Scientist: The target is a bacterial Fic family protein: MKTDQSTASLENELKWIWQSSNFPNFTYDNVNLDSLTYKFGQLKMVENFMNRSDSNELLLEVLLDEAIATSAIEGEILQRSSVRSSINKLLKLGLEDDYSYTVQSDNLIEILIDAKSNKEPLTKKRLSAWHKALFPTGSSGLRDITIGAYRNDAQDMQIVSGPWEKEKTHYIAPPSSSIDRLMEDFLKWLNTKDEQNSIYKAIVAHLYFVLIHPFDDGNGRIARAITDYVLAGSNLANAKFYSISTIIYKNRKEYYDVLDYVCKNTNQDITLWIEWFVKLLEISIDETLQKVEVVQTKAKFWDKHRAEKLNDRQKKVILKMLSYLPEKFEGGMRVNKYMSLTKSQRLTASRDIADLVQKGIFESFGKGRGVYYELKI
The starting minibinder is: DDDDDDYEEFAMYRFQDDDGNRYYKAMVVDKDTGELKVIDFIRDPDGNIIAEIPSDDLDPPFF

The two are predicted to dock like this:
């Protein structure tokens, strides 16, 4: 009798990773972390050595990118200026501020700052507070959701694809009746401080939380905040200047493919997830290191030319060209473009450009009507 | 259409109401800008999409 019901449950042999009696005892092959650890060290050096003005600019850009990537599709609600205003206010950066912050941008930034800076244990109460902050109105899209508490709907939460007649199920999250126990185990594991390598723990924590999927909505933003929380508590990976959401957003197809594969690994093998996420972290740090290089290049450029007297037209054009770094200004600077940007006559523009060439700020290329200019970096 | 193809890639089924309407979260491509966005949508019992709006959750359906 029980064997026959187990046989009827054999359609569950397309089973999800959480249905195994071994869940959540994940296994994975060793991944070489030397490159990632080195990059975190570089980023920590940057955090320690940059002057406060450059450091604040970099931190603002990174948090802004993180917040915007988290909210990208709802960009019609979160404006870049609002997020910038929230960051400036909440971190007390002292920058120019148009006070355009909103409840939504404040709440999101508070979660991100809390995850990176508050080293107290992660609790059900703390997760509830983060969730409440994400959904202050009590709804998500077309329906009300349970706010500040785990989902409780009896219907399965499923990932599906395909046309109506042939919907394919890719994942079924654990039943809501299991969520309290699963989340108690997750938080106990998360708050155990006996792990030697917090990079693996952060990567595992992200997946583990997503697989439980404990809330009606917002699980992804919370999983990412949990990743930041675990990394911030690390000895080796406690840098602040990176955005994982930016890279996940750019690589969503790979993210889906890895999750679709891993969520079916009832043997608990998450090696592909570990490998993918290590590369994700490396890329996110590389993007920040490129921003650092740009900030340093601009600083070196201005230091090299600090004695040069430049008029307002020349300064405007140089700032415009610097804003394209690390890329070159589109098609190079030409007299006609200079005229347009500065609203000046041809003679004035030609004199300004010639002065910049003489000062070693511009370098000329091409001949005759095809001549263009680049910043001499 | 391209939106139908995007729904065929991945959607999170969230809820079925008393009238048989199914509530989903999906990622779609904006045909005008090429940008990816996350939406909530409803299919009626016949499979027709009868509503869609931008989602508050900006992560892909697995988030």
């Amino acid at each position: 009798m029980k064997t026959d019901q187990s046989t009827a449950s054999l359609e569950n042999e397309l089973k999800w990773i959480w249905q195994s009696s071994n869940f959540p005892n994940f296994t994975y092959d060793n991944v070489n972390l030397d490159s990632l650890t080195y990059k975190f060290g570089q980023l920590k050096m940057v955090e320690n050595f940059m002057n406060r003005s450059d450091s604040n600019e970099l931190l603002l850009e990174v948090l802004l990118d993180e917040a915007i990537a988290t909210s990208a599709i709802e960009g019609e609600i979160l404006q870049r200026s609002s997020v910038r205003s929230s960051i400036n206010k909440l971190l007390k950066l002292g920058l120019e501020d148009d006070y355009s912050y909103t409840v939504q941008s404040d709440n999101l930034i508070e979660i991100l700052i809390d995850a990176k800076s508050n080293k107290e244990p992660l609790t059900k109460k703390r997760l509830s507070a983060w969730h409440k902050a994400l959904f202050p109105t009590g709804s998500s899209g077309l329906r009300d959701i349970t706010i500040g508490a785990y989902r409780n709907d009896a219907q399965d939460m499923q990932i599906v694809s395909g046309p109506w007649e042939k919907e394919k199920t890719h994942y079924i999250a654990p039943p809501s009746s299991s969520i309290d126990r699963l989340m108690e185990d997750f938080l106990k594991w998360l708050n155990t401080k006996d792990e030697q390598n917090s990079i693996y723990k952060a990567i595992v924590a992200h997946l583990y939380f997503v697989l439980i999927h404990p809330f009606d909505d917002g699980n992804g933003r919370i999983a990412r905040a949990i990743t930041d929380y675990v990394l911030a508590g690390s000895n080796l990976a406690n840098a602040k200047f990176y955005s994982i959401s930016t890279i996940i957003y750019k690589n969503r197809k790979e993210y889906y493919d890895v999750l679709d594969y891993v969520c079916k690994n009832t043997n608990q093998d998450i090696t592909l997830w570990i490998e993918w996420f290590v590369k994700l972290l490396e890329i996110s740090i590389d993007e920040t290191l490129q921003k650092v290089e740009v900030v340093q290049t601009k600083a070196k450029f201005w230091d090299k030319h600090r004695a040069e007297k430049l008029n307002d037209r020349q300064k405007k054009v140089i700032l415009k060209m610097l804003s394209y770094l690390p890329e070159k200004f589109e098609g190079g600077m030409r007299v006609n473009k200079y005229m347009s940007l500065t609203k000046s006559q041809r003679l004035t523009a030609s004199r300004d450009i010639a002065d910049l060439v003489q000062k070693g700020i511009f370098e000329s290329f091409g001949k005759g009507r095809g001549v263009y200019y680049e910043l001499k970096i | 259409d391209d939106d139908d193809d995007d729904y065929e890639e991945f959607a999170m089924y969230r809820f079925q109401d008393d009238d048989g309407n199914r509530y989903y979260k999906a990622m779609v491509v904006d045909k005008d800008t090429g940008e990816l966005k996350v939406i909530d949508f409803i299919r009626d019992p016949d499979g027709n999409i009868i509503a869609e709006i931008p989602s508050d959750d900006l992560d892909p359906p697995f988030f």

Colleague: The structures and binding effects here, however plausible, are computed rather than measured.

Scientist: Can changing the binder's E to V at position 8, L to E at 36 and D to P at 56 be regarded as beneficial?

Colleague: The starting binder has no reliable placement, so their original contacts are unknown. The predicted effect is inconsequential, and the start remains the best design so far.

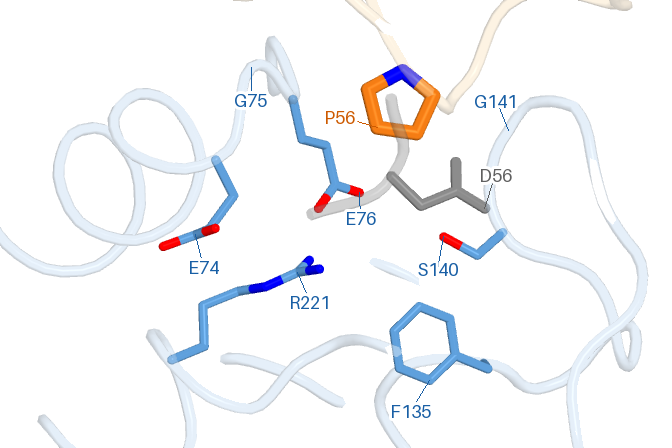
D to P at position 56 near target E74, G75 and E76, with the old side chain gray, the new orange and target residues blue. In every panel, a dashed line is a polar contact in that particular model; a bond that most other predictions lack is treated as absent in the text.

Scientist: Could M to L at 12, F to K at 15 and G to W at 47 boost binding?

Colleague: No, predicted binding drops. Neither version docks convincingly, so contacts cannot say why.

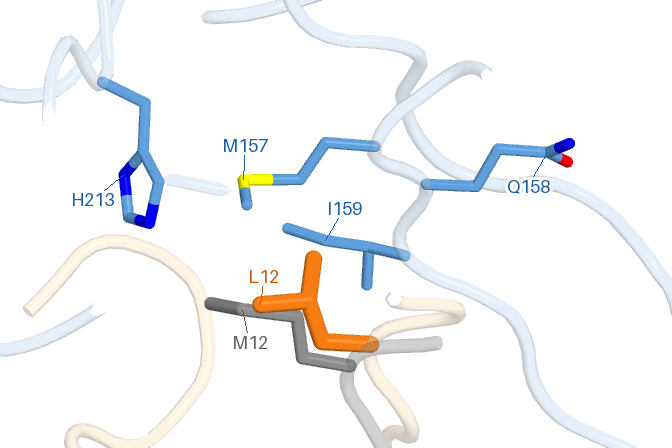
M to L at 12, with target M157, Q158, I159 and H213.

Scientist: Would V to F at 38 and I to L at 53, both in strands, tighten or loosen the grip?

Colleague: Neither, by prediction. The placement stays uncertain, and we keep the start.

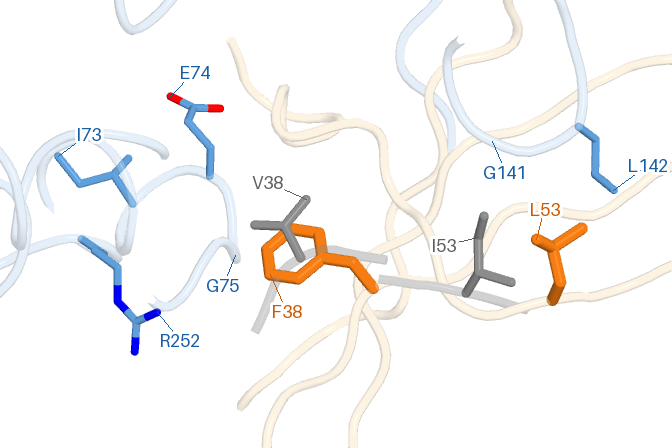
V to F at 38 and I to L at 53, with target E74, G75, G141 and L142.

Scientist: Before I order E to Y at 9 and D to L at 57, do they hurt binding?

Colleague: No, they compute as essentially neutral. Trading these acids for greasier side chains yields no dependable pose, so neither stays.

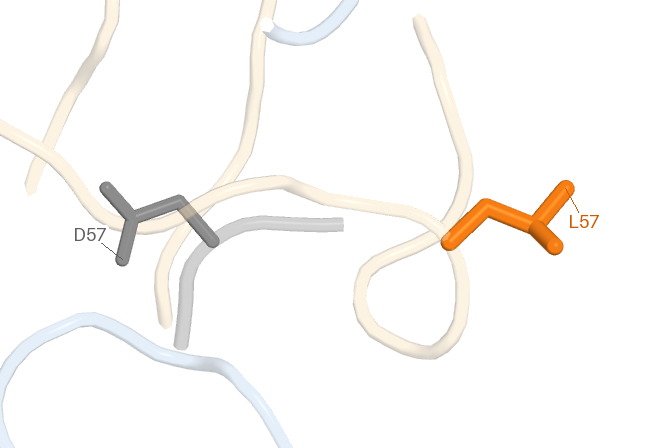
D to L at 57, with the old binder laid onto the new pose and no target residue close enough to draw.

Scientist: Can E to R at 8, L to E at 36 and D to E at 59 be considered beneficial?

Colleague: No, they are inconsequential in the prediction. The interface is still undefined, and the start stands.

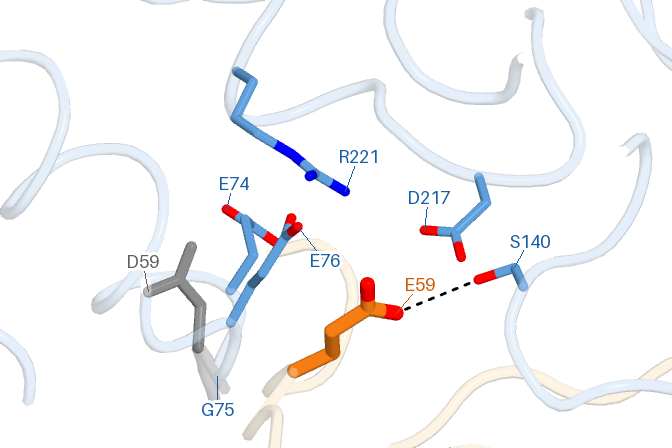
D to E at 59, with the old binder laid onto the new pose, near target E74, D217 and R221.

Scientist: Could K to L at 25, I to W at 42 and F to V at 62 strengthen binding?

Colleague: No, they are expected to reduce it. Without a trustworthy pose, I cannot trace the cause.

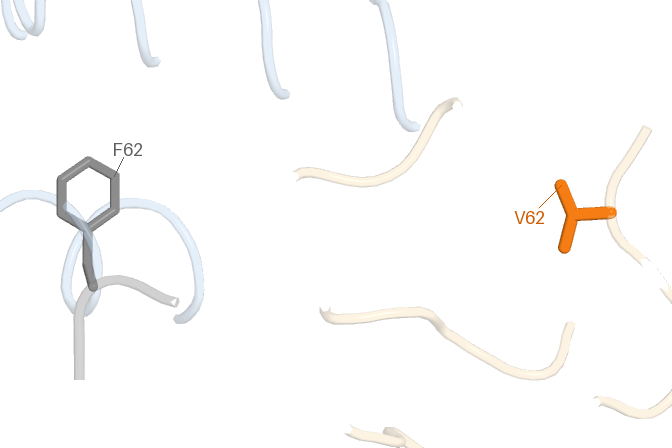
F to V at 62, with the old binder laid onto the new pose and no target residue within drawing range.

Scientist: Would F to Y at 10 and F to H at 15, both in the first strand, tighten or loosen the grip?

Colleague: Tighten it, the prediction says, and this becomes the best design so far. The binder now has a credible pose. Its Y10 rests against target I159, H170 and D260, while its H15 contacts target R143 and Q155 and hydrogen-bonds to D153 and Q155. Both substitutions keep a ring and add polar atoms, which probably suits these partly polar sites, though I cannot divide the credit.

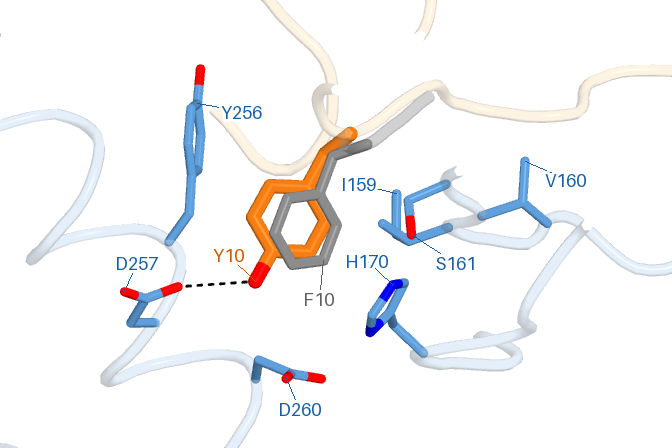
F to Y at 10, with target I159, H170, Y256, D257 and D260.

Scientist: Before I order M to L at 12, V to F at 38 and F to D at 62, do they hurt?

Colleague: Binder M12 lies against target M157, I159 and H213, V38 grazes E74 and G75, and F62 contacts I159, Y256 and L259. Yes, predicted binding suffers, and the pose becomes unreliable again. Crowding at 38 or lost hydrophobic contact at 62 might contribute, but neither is isolated. We discard this design.

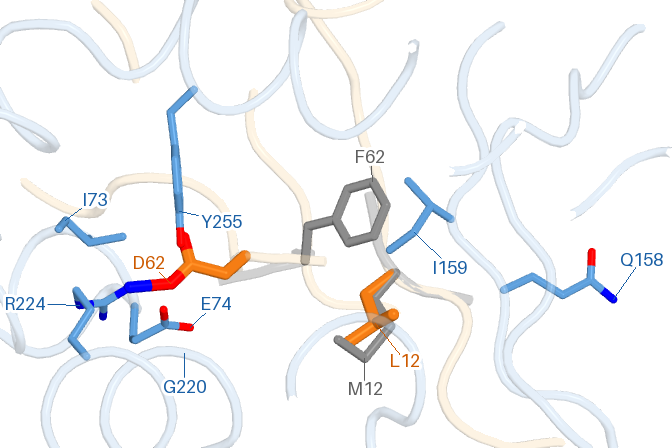
F to D at 62 and M to L at 12, with target I73, E74, Q158 and I159.

Scientist: Can M to L at 12, Y to L at 13 and R to S at 14 be regarded as beneficial?

Colleague: Binder M12 sits as before, Y13 touches target Q158 and V160, and R14 forms a salt bridge with target D217. Yes, the set is predicted to be beneficial, and all three are carried forward. Binder L12 still meets target M157 and I159, L13 retains the backbone hydrogen bond with Q158, and S14 hydrogen-bonds to R143. Serine may suit that positively charged neighbor better than arginine does. Leucine at 12, present in two weaker designs, is evidently tolerable here.

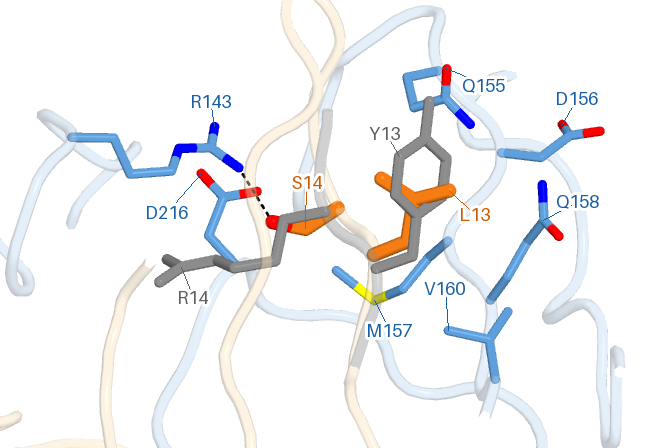
Y to L at 13 and R to S at 14, with target R143, Q158 and V160.

Scientist: Could L to I at 58, D to E at 59 and P to M at 61 boost binding?

Colleague: In this binder loop, L58 brushes target E74, D59 hydrogen-bonds to the backbone of G220, and P61 skims I159. No, modelled binding stays level. The pose shifts, and binder E59 retains only glancing contacts while I58 and M61 have no stable ones. New contacts from binder Y23 to target L142 and binder K25 to target S140 may compensate. These substitutions are left behind.

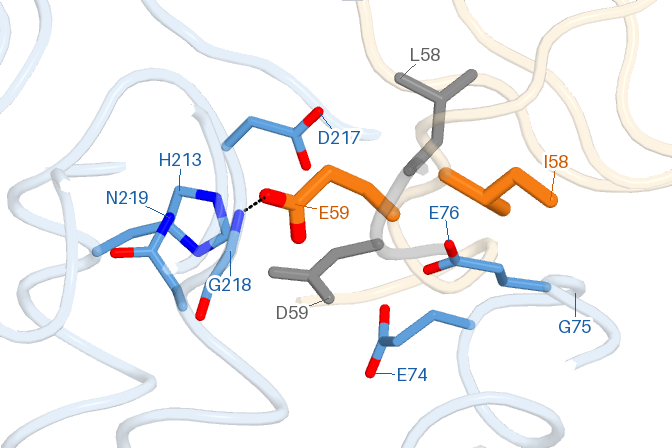
D to E at 59 and L to I at 58, with target E74, D217 and G218.

Scientist: Would E to V at 8, D to N at 46 and F to D at 62 tighten or loosen the grip?

Colleague: Binder E8 has no lasting partner, D46 makes a backbone hydrogen bond with target W164, and F62 nestles against target I159, Y171, L259 and C263. They are predicted to tighten it, giving a new best design so far. The new residues only brush the target: V8 at S161 and G162, N46 at W164, and D62 at R80. However, the pose shifts, binder E9 gains a salt bridge with target K253, and binder Y23 meets target L142. The benefit may come from this reseating. Aspartate at 62 also appeared in a weaker design, so its effect may depend on context.

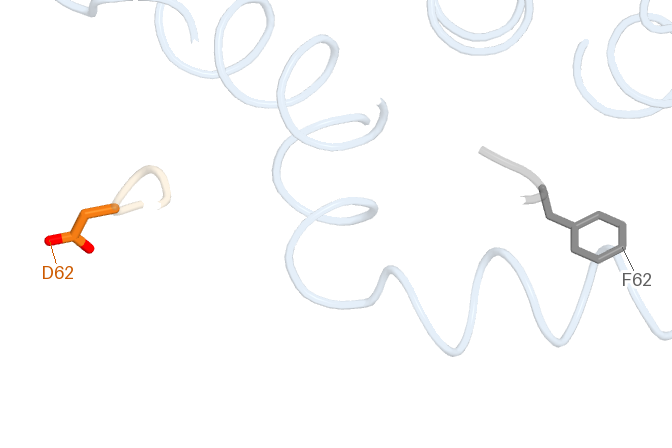
F to D at 62, with the old binder laid onto the new pose and no target residue near enough to show.

Scientist: Before I order Y to N at 10 and G to S at 47, do they hurt?

Colleague: Binder Y10 lies among target I159, H170, Y256 and D260 and hydrogen-bonds to D257, while G47 grazes target W164. Yes, predicted binding suffers badly, and no reliable pose remains. Asparagine is probably too small to replace the ring, although serine could also strain the loop at 47. We keep Y10 and G47.

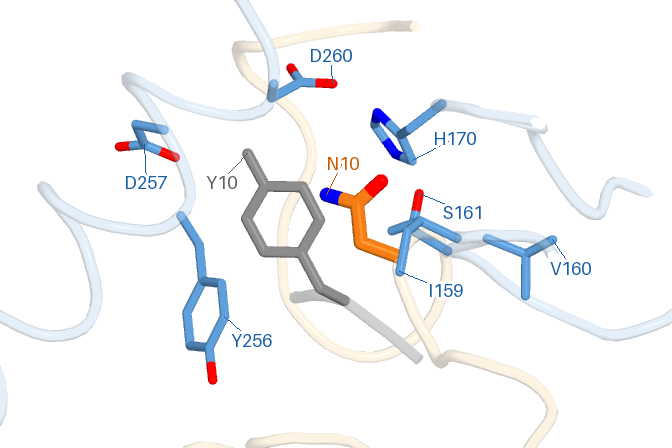
Y to N at 10, with the variant laid onto the earlier pose, near target I159, H170, Y256 and D257.

Scientist: Can Y to R at 10 and L to S at 36 be considered beneficial?

Colleague: Binder Y10 has those same partners, and L36 leans on target R252. No, the pair is computed to be detrimental, so we drop it. Binder R10 still touches target I159 and Y256 and forms a salt bridge with D260, and S36 hydrogen-bonds to R252. But position 10 loses target H170 and D257, and the pose shifts, breaking binder E9's bridge to target K253. Plausibly, the new polar contacts cannot replace the fit of tyrosine and leucine.

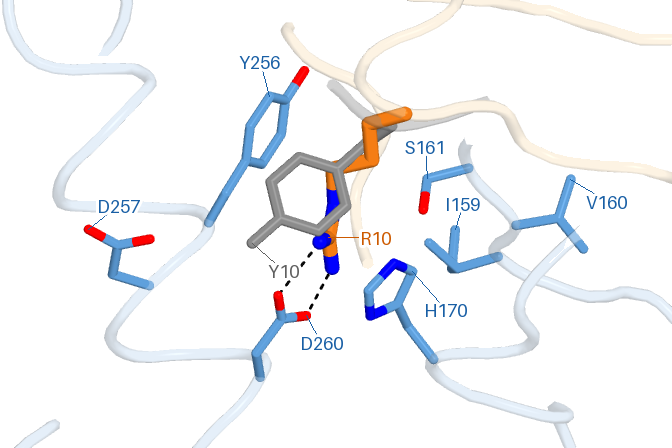
Y to R at 10, with target I159, H170, Y256 and D260.

Scientist: Could D to F at 6 and Q to I at 16 boost binding?

Colleague: Binder D6 has no consistent contact, and Q16 rests on target Q155. Yes, predicted binding rises, making this the best design so far. Binder F6 also lacks a partner and I16 still rests on target Q155, so the contacts explain little. Both residues favor strands and might steady the binder's first one.

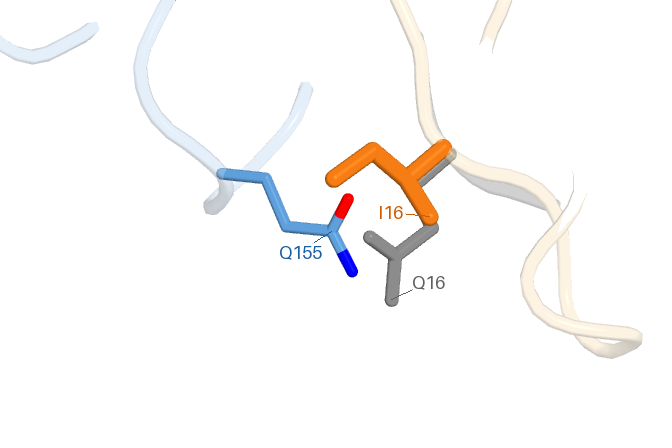
Q to I at 16, with target Q155.

Scientist: Would K to Y at 25 and L to T at 58 tighten or loosen the grip?

Colleague: Binder K25 forms a salt bridge with target D217 and hydrogen-bonds to the backbone of E74, while binder L58 sits against target I77. They loosen it greatly in the prediction, and are not kept. Binder Y25 retains the backbone bond and adds contact with target E74, but cannot make the salt bridge. Binder T58 loses target I77. Either the missing charge in this acidic patch or the lost hydrophobic contact could be responsible.

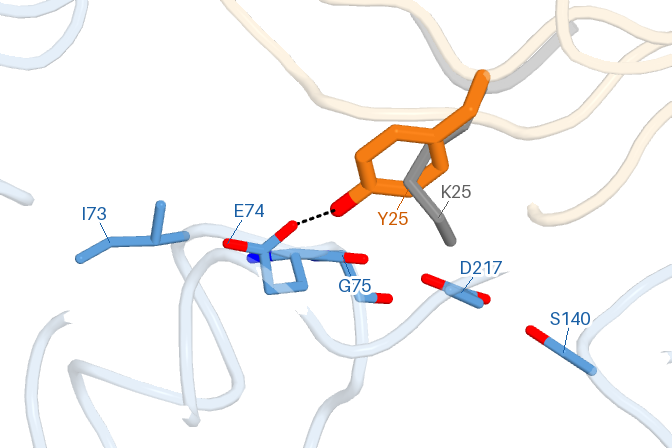
K to Y at 25, with target E74, G75 and D217.

Scientist: Before I order D to Q at 40 and F to V at 63, do they hurt?

Colleague: Binder D40 touches target L142, and F63 lies across target helix residues D65, I68, A69, T246, Y249 and K250. No, they are predicted to be essentially neutral. Binder V63 holds none of those contacts, while Q40 adds a hydrogen bond to the backbone of target L142. The effects may offset each other, or the terminal ring may matter less than it appears. Neither is carried forward.

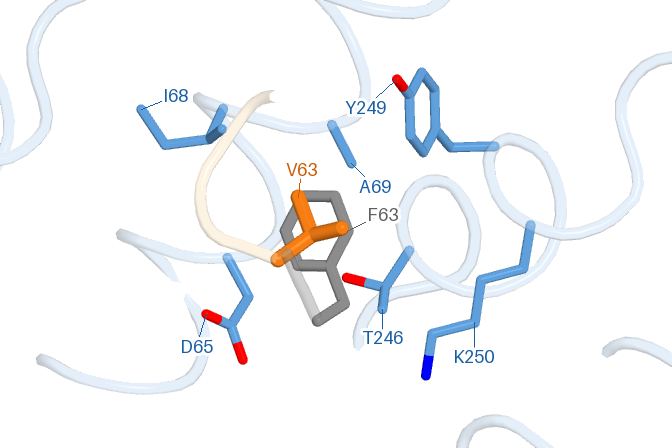
F to V at 63, with target I68, A69, T246 and Y249.

Scientist: Which design is best overall?

Colleague: The one that adds F6 and I16, with far better predicted binding than the start and a confidently modelled interface: DDDDDFYVEYALLSHIDDDGNRYYKAMVVDKDTGELKVIDFIRDPNGNIIAEIPSDDLDPPDF

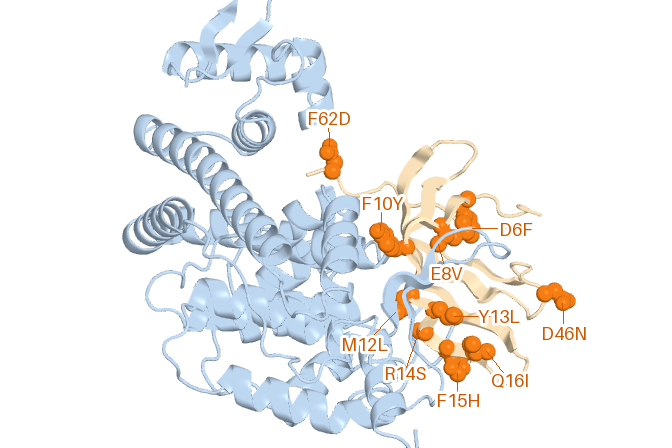
The whole final complex, with the target pale blue, the binder pale orange and side chains that differ from the start as orange spheres.

Scientist: What does this target want from a binder?

Colleague: The predictions favor a strand paired with the target's backbone, binder positions 8, 11 and 13 bonding to target G162, V160 and Q158. Along it, they favor tyrosine at 10, offering a ring to target I159, H170 and Y256 and a hydroxyl to D257. They also favor a hydrophobic residue at 12, a small polar one at 14 facing target R143, and histidine at 15 for target D153.

Around that strand, the favored design pairs binder E9 with target K253 and binder K25 with target D217. It sets hydrophobic side chains at binder 23, 42 and 53 against target L142, at 36 against R252, and at 58 against I77. The ring at 63 seems more negotiable.

The predictions argue against asparagine or arginine at 10, and against giving up K25 and L58 together. Since substitutions always come in groups, each single-position preference remains an inference.